# A Minibinder Against a Cupredoxin-Like Domain

## The starting design and how it sits

We begin with a helical minibinder of 74 residues, which rests its second and third helices against an EfeO-type cupredoxin-like domain-containing protein from Thalassospira.

The target sequence: MTKFLAVISVLLASAVFSTASHAADTKTIDLVIKDHKFTPAEITIPADTPVILQVKNADAAVEEFDSHDLRREKIIAPGMTAKIKLGPLSAGDYSFMGEFHASTAKGVVHVE

The starting binder: SNMTPEEIVARVEKLMRELKALIAAGNPDKEDDFRVLLQKLQPLRAKAKDPGAPITDLDIKMVLFGERYVARNQ

Co-folded model of the target and the binder:
Amino acid sequence: MTKFLAVISVLLASAVFSTASHAADTKTIDLVIKDHKFTPAEITIPADTPVILQVKNADAAVEEFDSHDLRREKIIAPGMTAKIKLGPLSAGDYSFMGEFHASTAKGVVHVE
Amino acid sequence: SNMTPEEIVARVEKLMRELKALIAAGNPDKEDDFRVLLQKLQPLRAKAKDPGAPITDLDIKMVLFGERYVARNQ
Repeated sequence: MTKFLAVISVLLASAVFSTASHAADTKTIDLVIKDHKFTPAEITIPADTPVILQVKNADAAVEEFDSHDLRREKIIAPGMTAKIKLGPLSAGDYSFMGEFHASTAKGVVHVE
Repeated sequence: SNMTPEEIVARVEKLMRELKALIAAGNPDKEDDFRVLLQKLQPLRAKAKDPGAPITDLDIKMVLFGERYVARNQ
């Protein structure tokens, strides 16, 4: 009796859980900062679609994800991961850099 | 040109006051970044006060970055 009621409650919670799963449909792209470079240095995302960048700083030095084009700036301490929301964006190319190592830490977001 | 240890201390202390003021002004989107920069500046100030610790090009880049960063967030 109580087990069947718990199963029914779990199914109802699963329906709510499914709604939360739709909210978690936002695409996540991983970037790594290593040896003062972004890897990958070029990524492609769909136009008019929100995306989350997860940027892990695997270096021992502080770094930054900096983009005038994306209007995003985030300092990333050594060993930390930053979540950076992008979009919805119009089609185009959006450059970014790490200002602490600007000669090497560069990249582009291609929006198509 | 050459930034002396005393100059580094003075400029870092100014940056730390400005970052604390930015935190106090209440910017939830940027507060974590202001605090990370504060954390990086504290050991640089201590290093610049230590006559046995050589100042590196990276130390100078940190001061210059900090000054540009604060200027664009005020």

Nothing here is measured: the structures and the effects on binding are a prediction model's guesses, presumably reasonable ones.

At the centre of the site is the target's Ile75, on a strand. The binder's Asp33 and Val36 meet it from helix 2, and Phe65 and Tyr69 from helix 3. To one side, binder Lys40 lies against target Val62, while binder Met62 rests on Phe100 in a target loop.

Around this patch are salt bridges. Binder Lys30 pairs with target Glu73, binder Asp33 with target Lys74, and binder Arg68 with target Glu99. The binder's Arg72 reaches the target's Glu64, Glu73 and Glu99.

We compare each variant with the baseline, meaning the best design so far.

## The two helices around target Ile75

Our first variant carries P43K, in helix 2, and is predicted to bind much more weakly. Binder Pro43 has no consistent contact with the target, yet with lysine there the binder cannot be placed reliably. Removing a proline usually suits a helix, and the contacts do not explain this result.

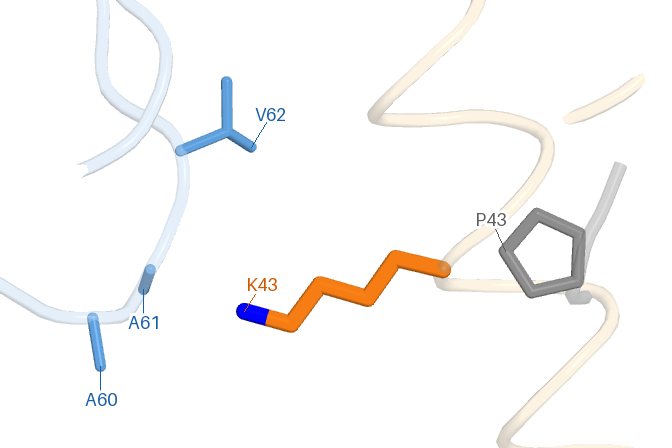
P43K is overlaid on the baseline pose near target Ala60, Ala61 and Val62, with the old side chain in gray, the new one in orange and target residues in blue. Only one of the repeated predictions is pictured each time, with dashes for its possible hydrogen bonds; the discussion ignores those that don't recur across predictions.

Next we pair D33E with F65Y, and the modelled interface deteriorates sharply. Binder Asp33 bonds to both the Lys74 side chain and the Ile75 backbone of the target, while binder Phe65 nestles among target Glu64, Ile75, Glu99 and Phe100. A longer acid or an added hydroxyl might upset either fit, but we have no trustworthy pose to inspect.

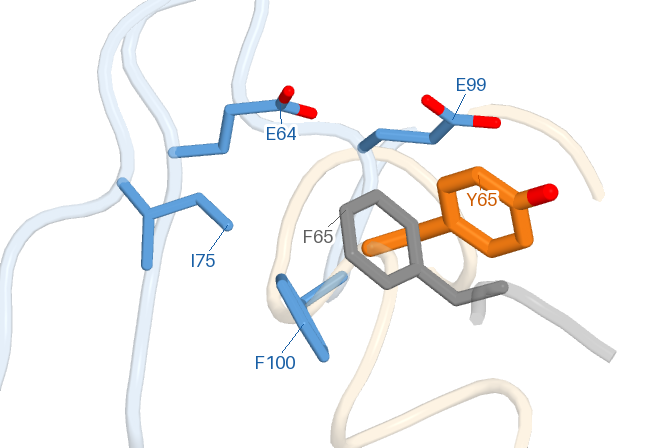
F65Y is superimposed on the baseline pose among target Glu64, Ile75, Glu99 and Phe100.

L37F together with Y69F comes out behind in the prediction. In the baseline, binder Leu37 just grazes target Ile75, and binder Tyr69 leans on target Glu73 and Ile75. One replacement adds bulk and the other removes a hydroxyl. The variant's placement is uncertain, and either could be responsible.

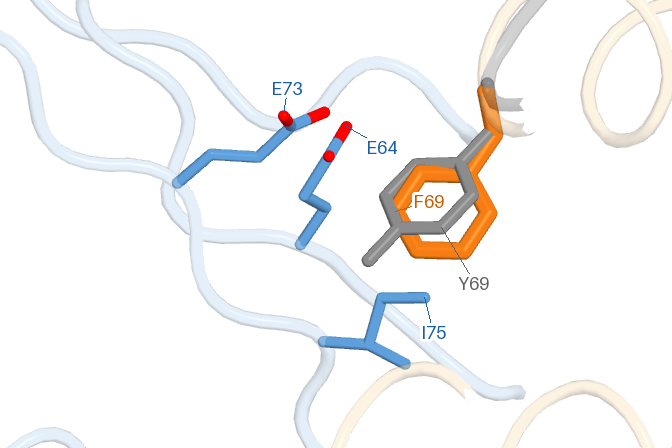
Y69F is laid over the baseline pose beside target Glu64, Glu73 and Ile75.

Now take D33S with M62L, which is predicted to bind much more tightly. Binder Ser33 gives up the aspartate's packing and salt bridge with target Lys74, but still touches target Ile75 and hydrogen-bonds to its backbone. Binder Leu62 rests on target Phe100, as methionine does.

Elsewhere, binder Val36 now reaches target Ala77, and binder Lys61 lies against target Phe100 and bonds to its backbone. Perhaps the compact serine lets the helices settle more snugly, although we cannot divide the credit between the replacements. Both enter the baseline.

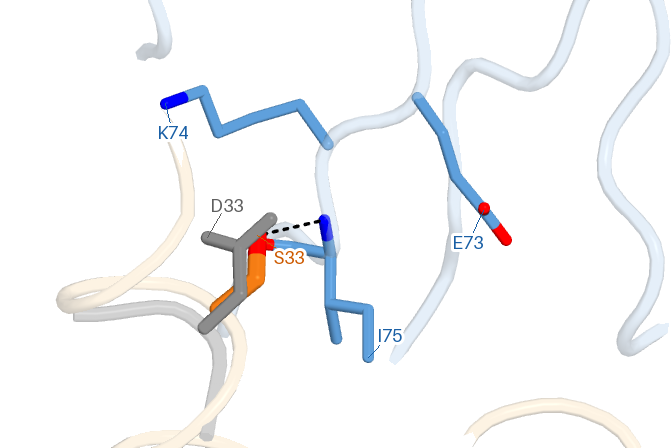
D33S is shown with target Glu73, Lys74 and Ile75.

## The nonpolar patch and target Val62

With V36A and P43K, the design falls far behind in the prediction. Binder Val36 covers target Ile75 and Ala77, and alanine offers less nonpolar surface for that job. Binder Pro43 has no regular partner to lose. No convincing complex emerges, so the effects remain entangled.

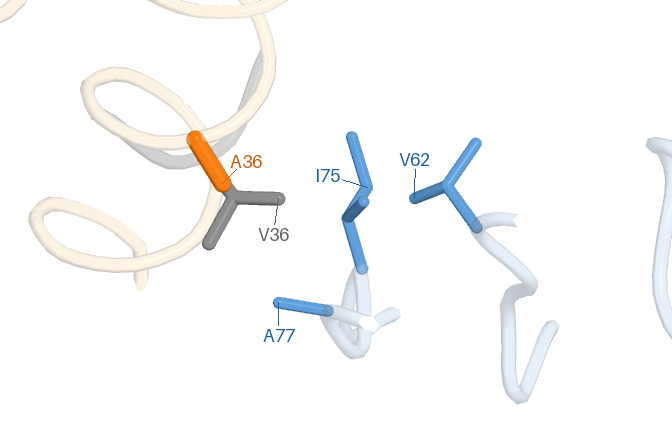
V36A is overlaid on the baseline pose near target Val62, Ile75 and Ala77.

Combining L37Y and F65Y gives much weaker predicted binding. Binder Leu37 now sits against target Ile75, as does the binder's Phe65 ring. Both replacements bring a hydroxyl toward that greasy side chain, where shedding water may be costly. That is only an inference, since the variant finds no dependable position.

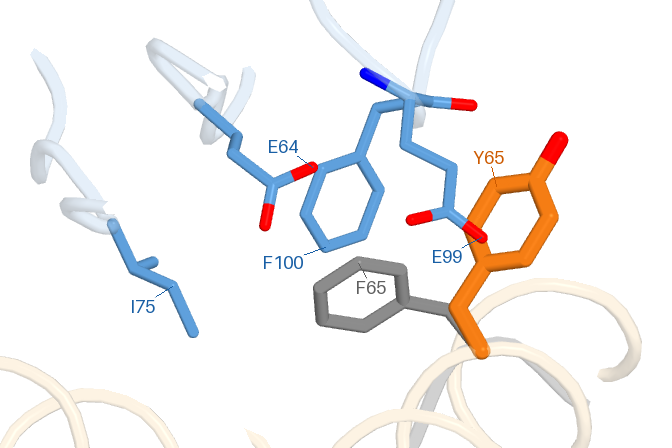
F65Y is placed on the baseline pose with target Glu64, Ile75, Glu99 and Phe100.

The modelled interface also deteriorates badly with K40E and L62Q. Binder Lys40 and Leu62 contact target Val62 and Phe100 respectively, and after the replacements the docking is unresolved. Glutamate brings negative charge toward an already acidic site, while glutamine offers a polar amide to an aromatic ring. Either could plausibly hurt.

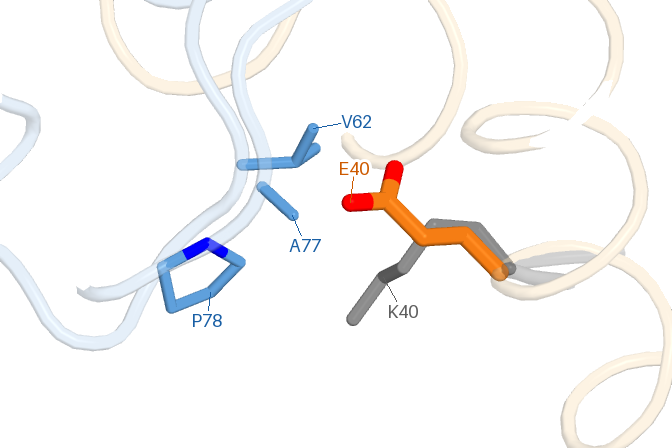
K40E is superimposed on the baseline pose near target Val62, Ala77 and Pro78.

K40R, on its own, comes out ahead in the prediction. Binder Arg40 lies against target Val62 just as lysine does, keeping the positive charge and ending in a broader, flatter group. That shape may fit better, though the unchanged contact does not tell us why. Arg40 joins the baseline.

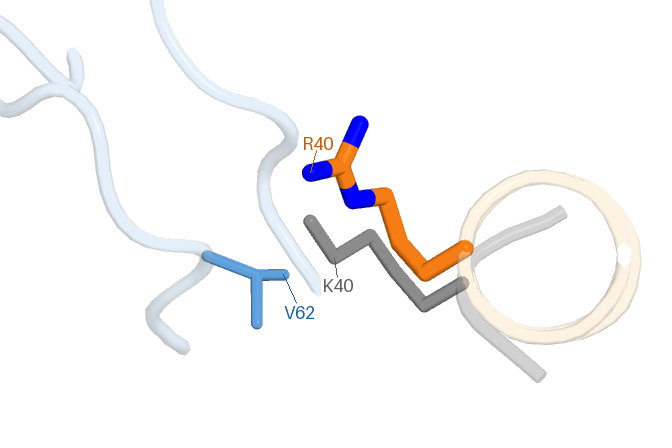
K40R appears beside target Val62.

## Where helix 2 meets target Ile75 and Ala77

A variant with K30D and V36A is predicted to bind far more weakly. Binder Lys30, in a loop, by now only brushes target Glu73, but aspartate would put like charges near each other. Meanwhile, binder position 36 loses some of the bulk that meets target Ile75 and Ala77. The resulting arrangement is too uncertain to read.

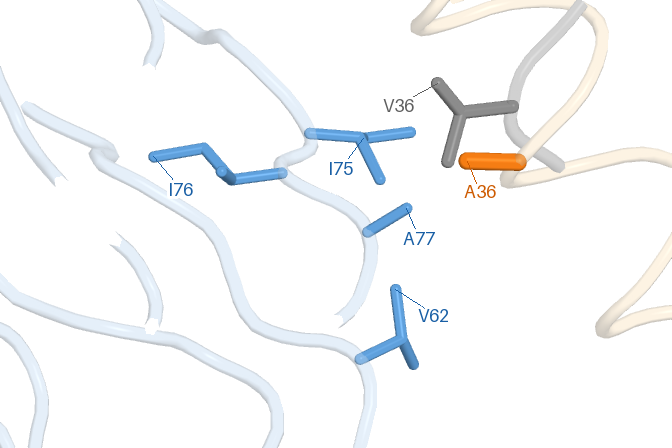
V36A is shown with target Val62, Ile75, Ile76 and Ala77.

What about V36A alone? It comes out far behind in the prediction, with no settled binding mode. Here we can assign the loss to a single replacement. In this baseline, the binder seems to need valine's branched side chain to reach target Ile75 and Ala77.

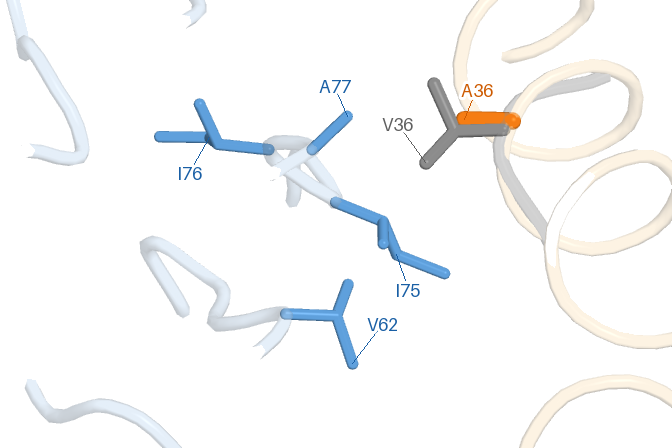
V36A is laid over the baseline pose among target Val62, Ile75, Ile76 and Ala77.

When V36A comes with L58I, predicted binding is again much weaker. Binder Leu58, in helix 3, makes no lasting contact with the target, and changing its branching does not restore a credible pose. The simplest reading is that trimming binder Val36 still accounts for the loss.

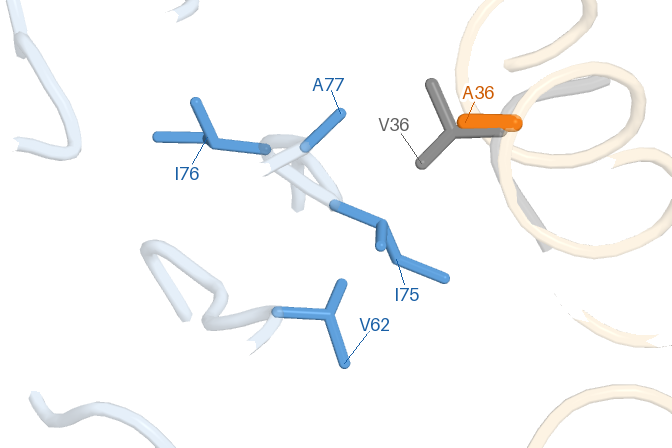
V36A, from the variant with L58I, is overlaid on the baseline pose by target Val62, Ile75, Ile76 and Ala77.

## The flanks at target Glu73 and Val62

We move to helix 3 with Y69K, and the modelled interface deteriorates severely. Binder Tyr69 spreads its ring across target Glu73 and Ile75. Lysine could in principle pair with the glutamate, but the variant has no clear seat on the target. This suggests that a broad ring matters more here than a complementary charge.

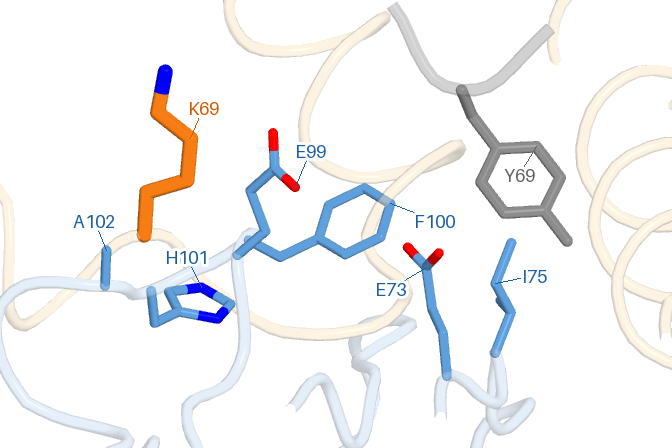
Y69K is superimposed on the baseline pose with target Glu73, Ile75, Glu99, Phe100, His101 and Ala102.

S33E plus Y69S lands far behind in the prediction. Glutamate may be too long to reproduce the hydrogen bond from binder Ser33 to the backbone of target Ile75. Serine at binder position 69, in turn, is probably too small to span target Glu73 and Ile75. We get no reliable structure in which to check either idea.

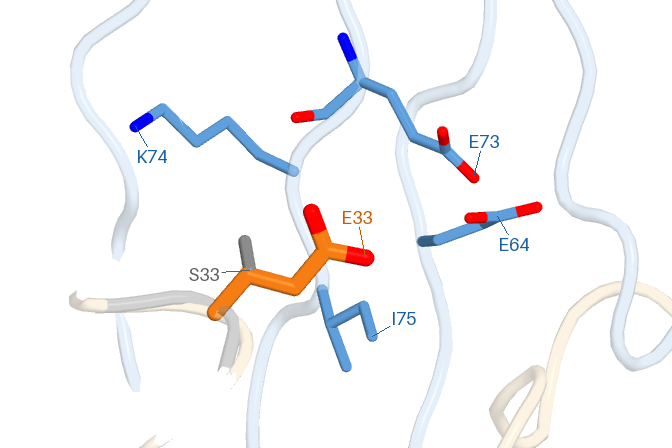
S33E is placed on the baseline pose near target Glu64, Glu73, Lys74 and Ile75.

Now consider R40A with P43K: this variant is predicted to bind more tightly. Binder Ala40 loses the arginine's contact with target Val62, and binder Lys43, like the proline, has no stable partner. A salt bridge between binder Asp32 and target Lys74 also disappears, so the contacts do not explain the gain.

Recall that P43K fares badly while binder position 40 is lysine. The two positions are about a helical turn apart, so Lys43 may be acceptable only without a long, positive neighbour. We carry both replacements forward.

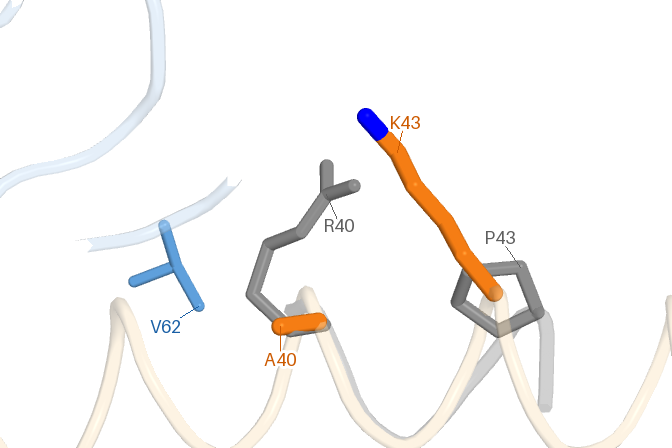
R40A and P43K are shown with target Val62.

## The centre, from target Ile75 to Phe100

For V36M with Y69F, the modelled interface deteriorates markedly. Binder Met36 keeps target Ile75 but trades Ala77 for the target's Met80. Binder Phe69 also keeps Ile75, while losing target Glu73.

Further off, binder Leu58 and Lys61 gain contacts with target Ala61 and Phe100 respectively, and binder Arg72 loses its salt bridge to target Glu99. New contacts, then, need not mean a better design. The long methionine may shift the binder, or the missing hydroxyl may matter.

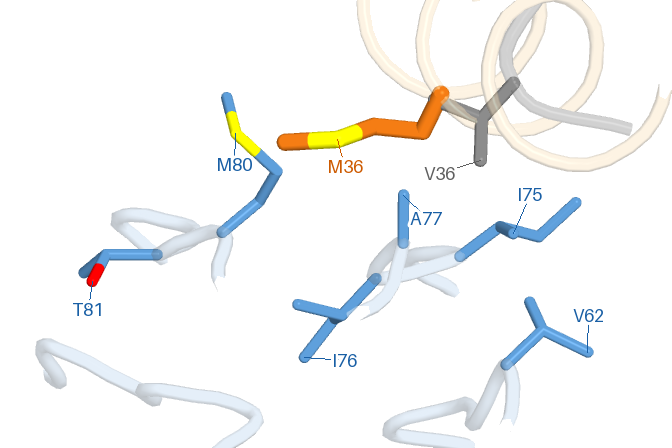
V36M appears among target Val62, Ile75, Ile76, Ala77, Met80 and Thr81.

F65Y by itself is predicted to bind much more weakly. Binder Tyr65 retains the phenylalanine's contacts with target Glu64, Ile75, Glu99 and Phe100, and even adds hydrogen bonds to target Glu64 and Glu73. Presumably those bonds do not repay the cost of fitting a hydroxyl into a tight space and stripping water from polar groups. That reading also fits the earlier variants containing F65Y.

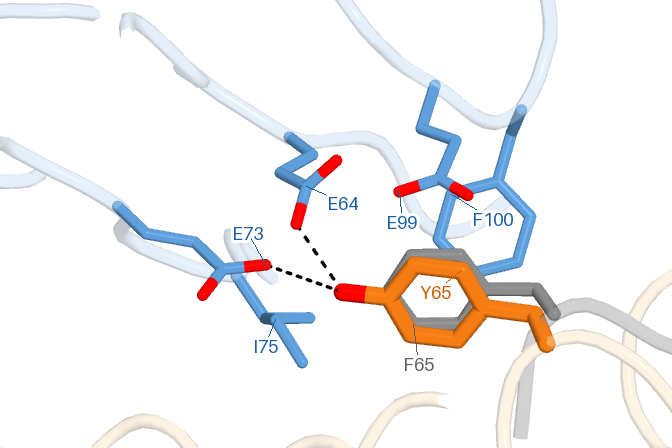
F65Y is shown with target Glu64, Glu73, Ile75, Glu99 and Phe100.

With V36A and L62M, the modelled interface improves. Binder Ala36 holds target Ile75 and Ala77 and also reaches Ile76, while binder Met62, the starting residue, stays on target Phe100. Binder Ala40 now meets target Val62, and binder Lys61 bonds to the backbone of target Glu99, although the salt bridge from binder Arg72 to that glutamate is lost.

Why does V36A fare differently here? Possibly, with binder position 40 already small, another alanine lets helix 2 approach the strand more closely. But the binder's Lys43 and Met62 also differ from those earlier variants, so the cause is not isolated. Both replacements pass into the baseline.

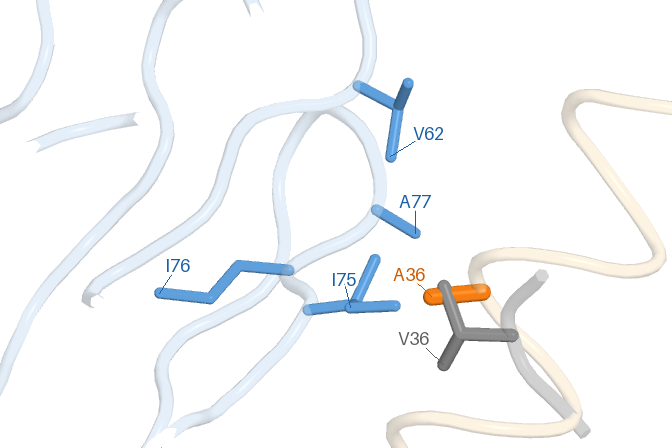
V36A is seen beside target Val62, Ile75, Ile76 and Ala77.

D29E with F65I comes out far behind in the prediction. Binder position 29 keeps its backbone hydrogen bond with target Lys74. Binder Ile65, however, holds only target Glu99 and Phe100, letting go of Glu64 and Ile75. The likelier cause is therefore the shorter, branched isoleucine, which does not bridge the target's strands and loop as the ring does.

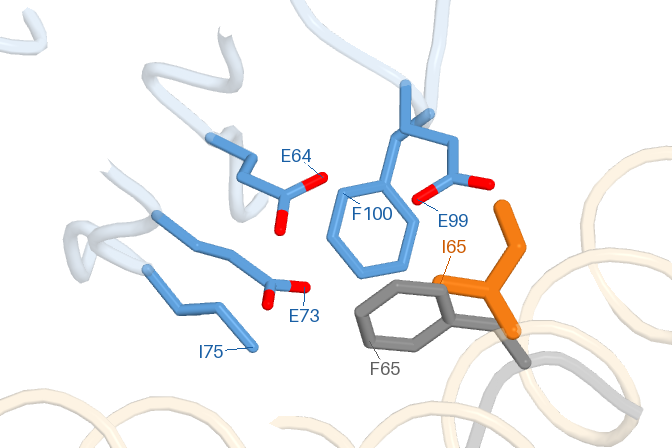
F65I is shown among target Glu64, Glu73, Ile75, Glu99 and Phe100.

## The interface as a whole

The best design overall is the baseline formed by adding V36A and L62M. It differs from the start by D33S, V36A, K40A and P43K, and it is predicted to bind much more tightly, through a confidently modelled interface.

Its sequence: SNMTPEEIVARVEKLMRELKALIAAGNPDKEDSFRALLQALQKLRAKAKDPGAPITDLDIKMVLFGERYVARNQ

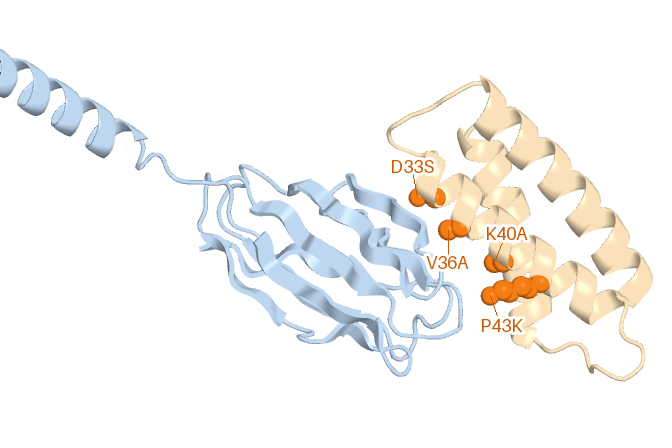
The whole final complex shows the target in pale blue and the binder in pale orange, with side chains that differ from the start as orange spheres.

So what does this target want? The predictions favor close packing around its Ile75. On binder helix 3, that means phenylalanine at 65, spanning the target's strands and its Glu99–Phe100 loop, and tyrosine at 69, covering target Glu73 and Ile75. A nonpolar methionine or leucine at binder position 62 suits target Phe100.

On binder helix 2, they favor a small hydrogen-bonding serine at 33 for the target's backbone, with leucine at 37 against target Ile75. Binder positions 36, 40 and 43 are best chosen together. Valine is preferred at 36 alongside Arg40 and Pro43, whereas the leading design has alanines at 36 and 40 with lysine at 43.

At the rim, that design keeps binder Arg68 and Arg72 paired with target Glu99 and Glu73, while binder Asp29 and Lys61 take part in backbone hydrogen bonds with target Lys74 and Glu99.

The predictions disfavor tyrosine at binder position 65 and lysine at 69. Less certainly, because they appear only in pairs, they also argue against acids at 30, 33 or 40, methionine at 36, aromatics at 37, glutamine at 62, isoleucine at 65, and phenylalanine or serine at 69. Throughout, they seem to reward a snug fit at the centre more than an extra polar bond.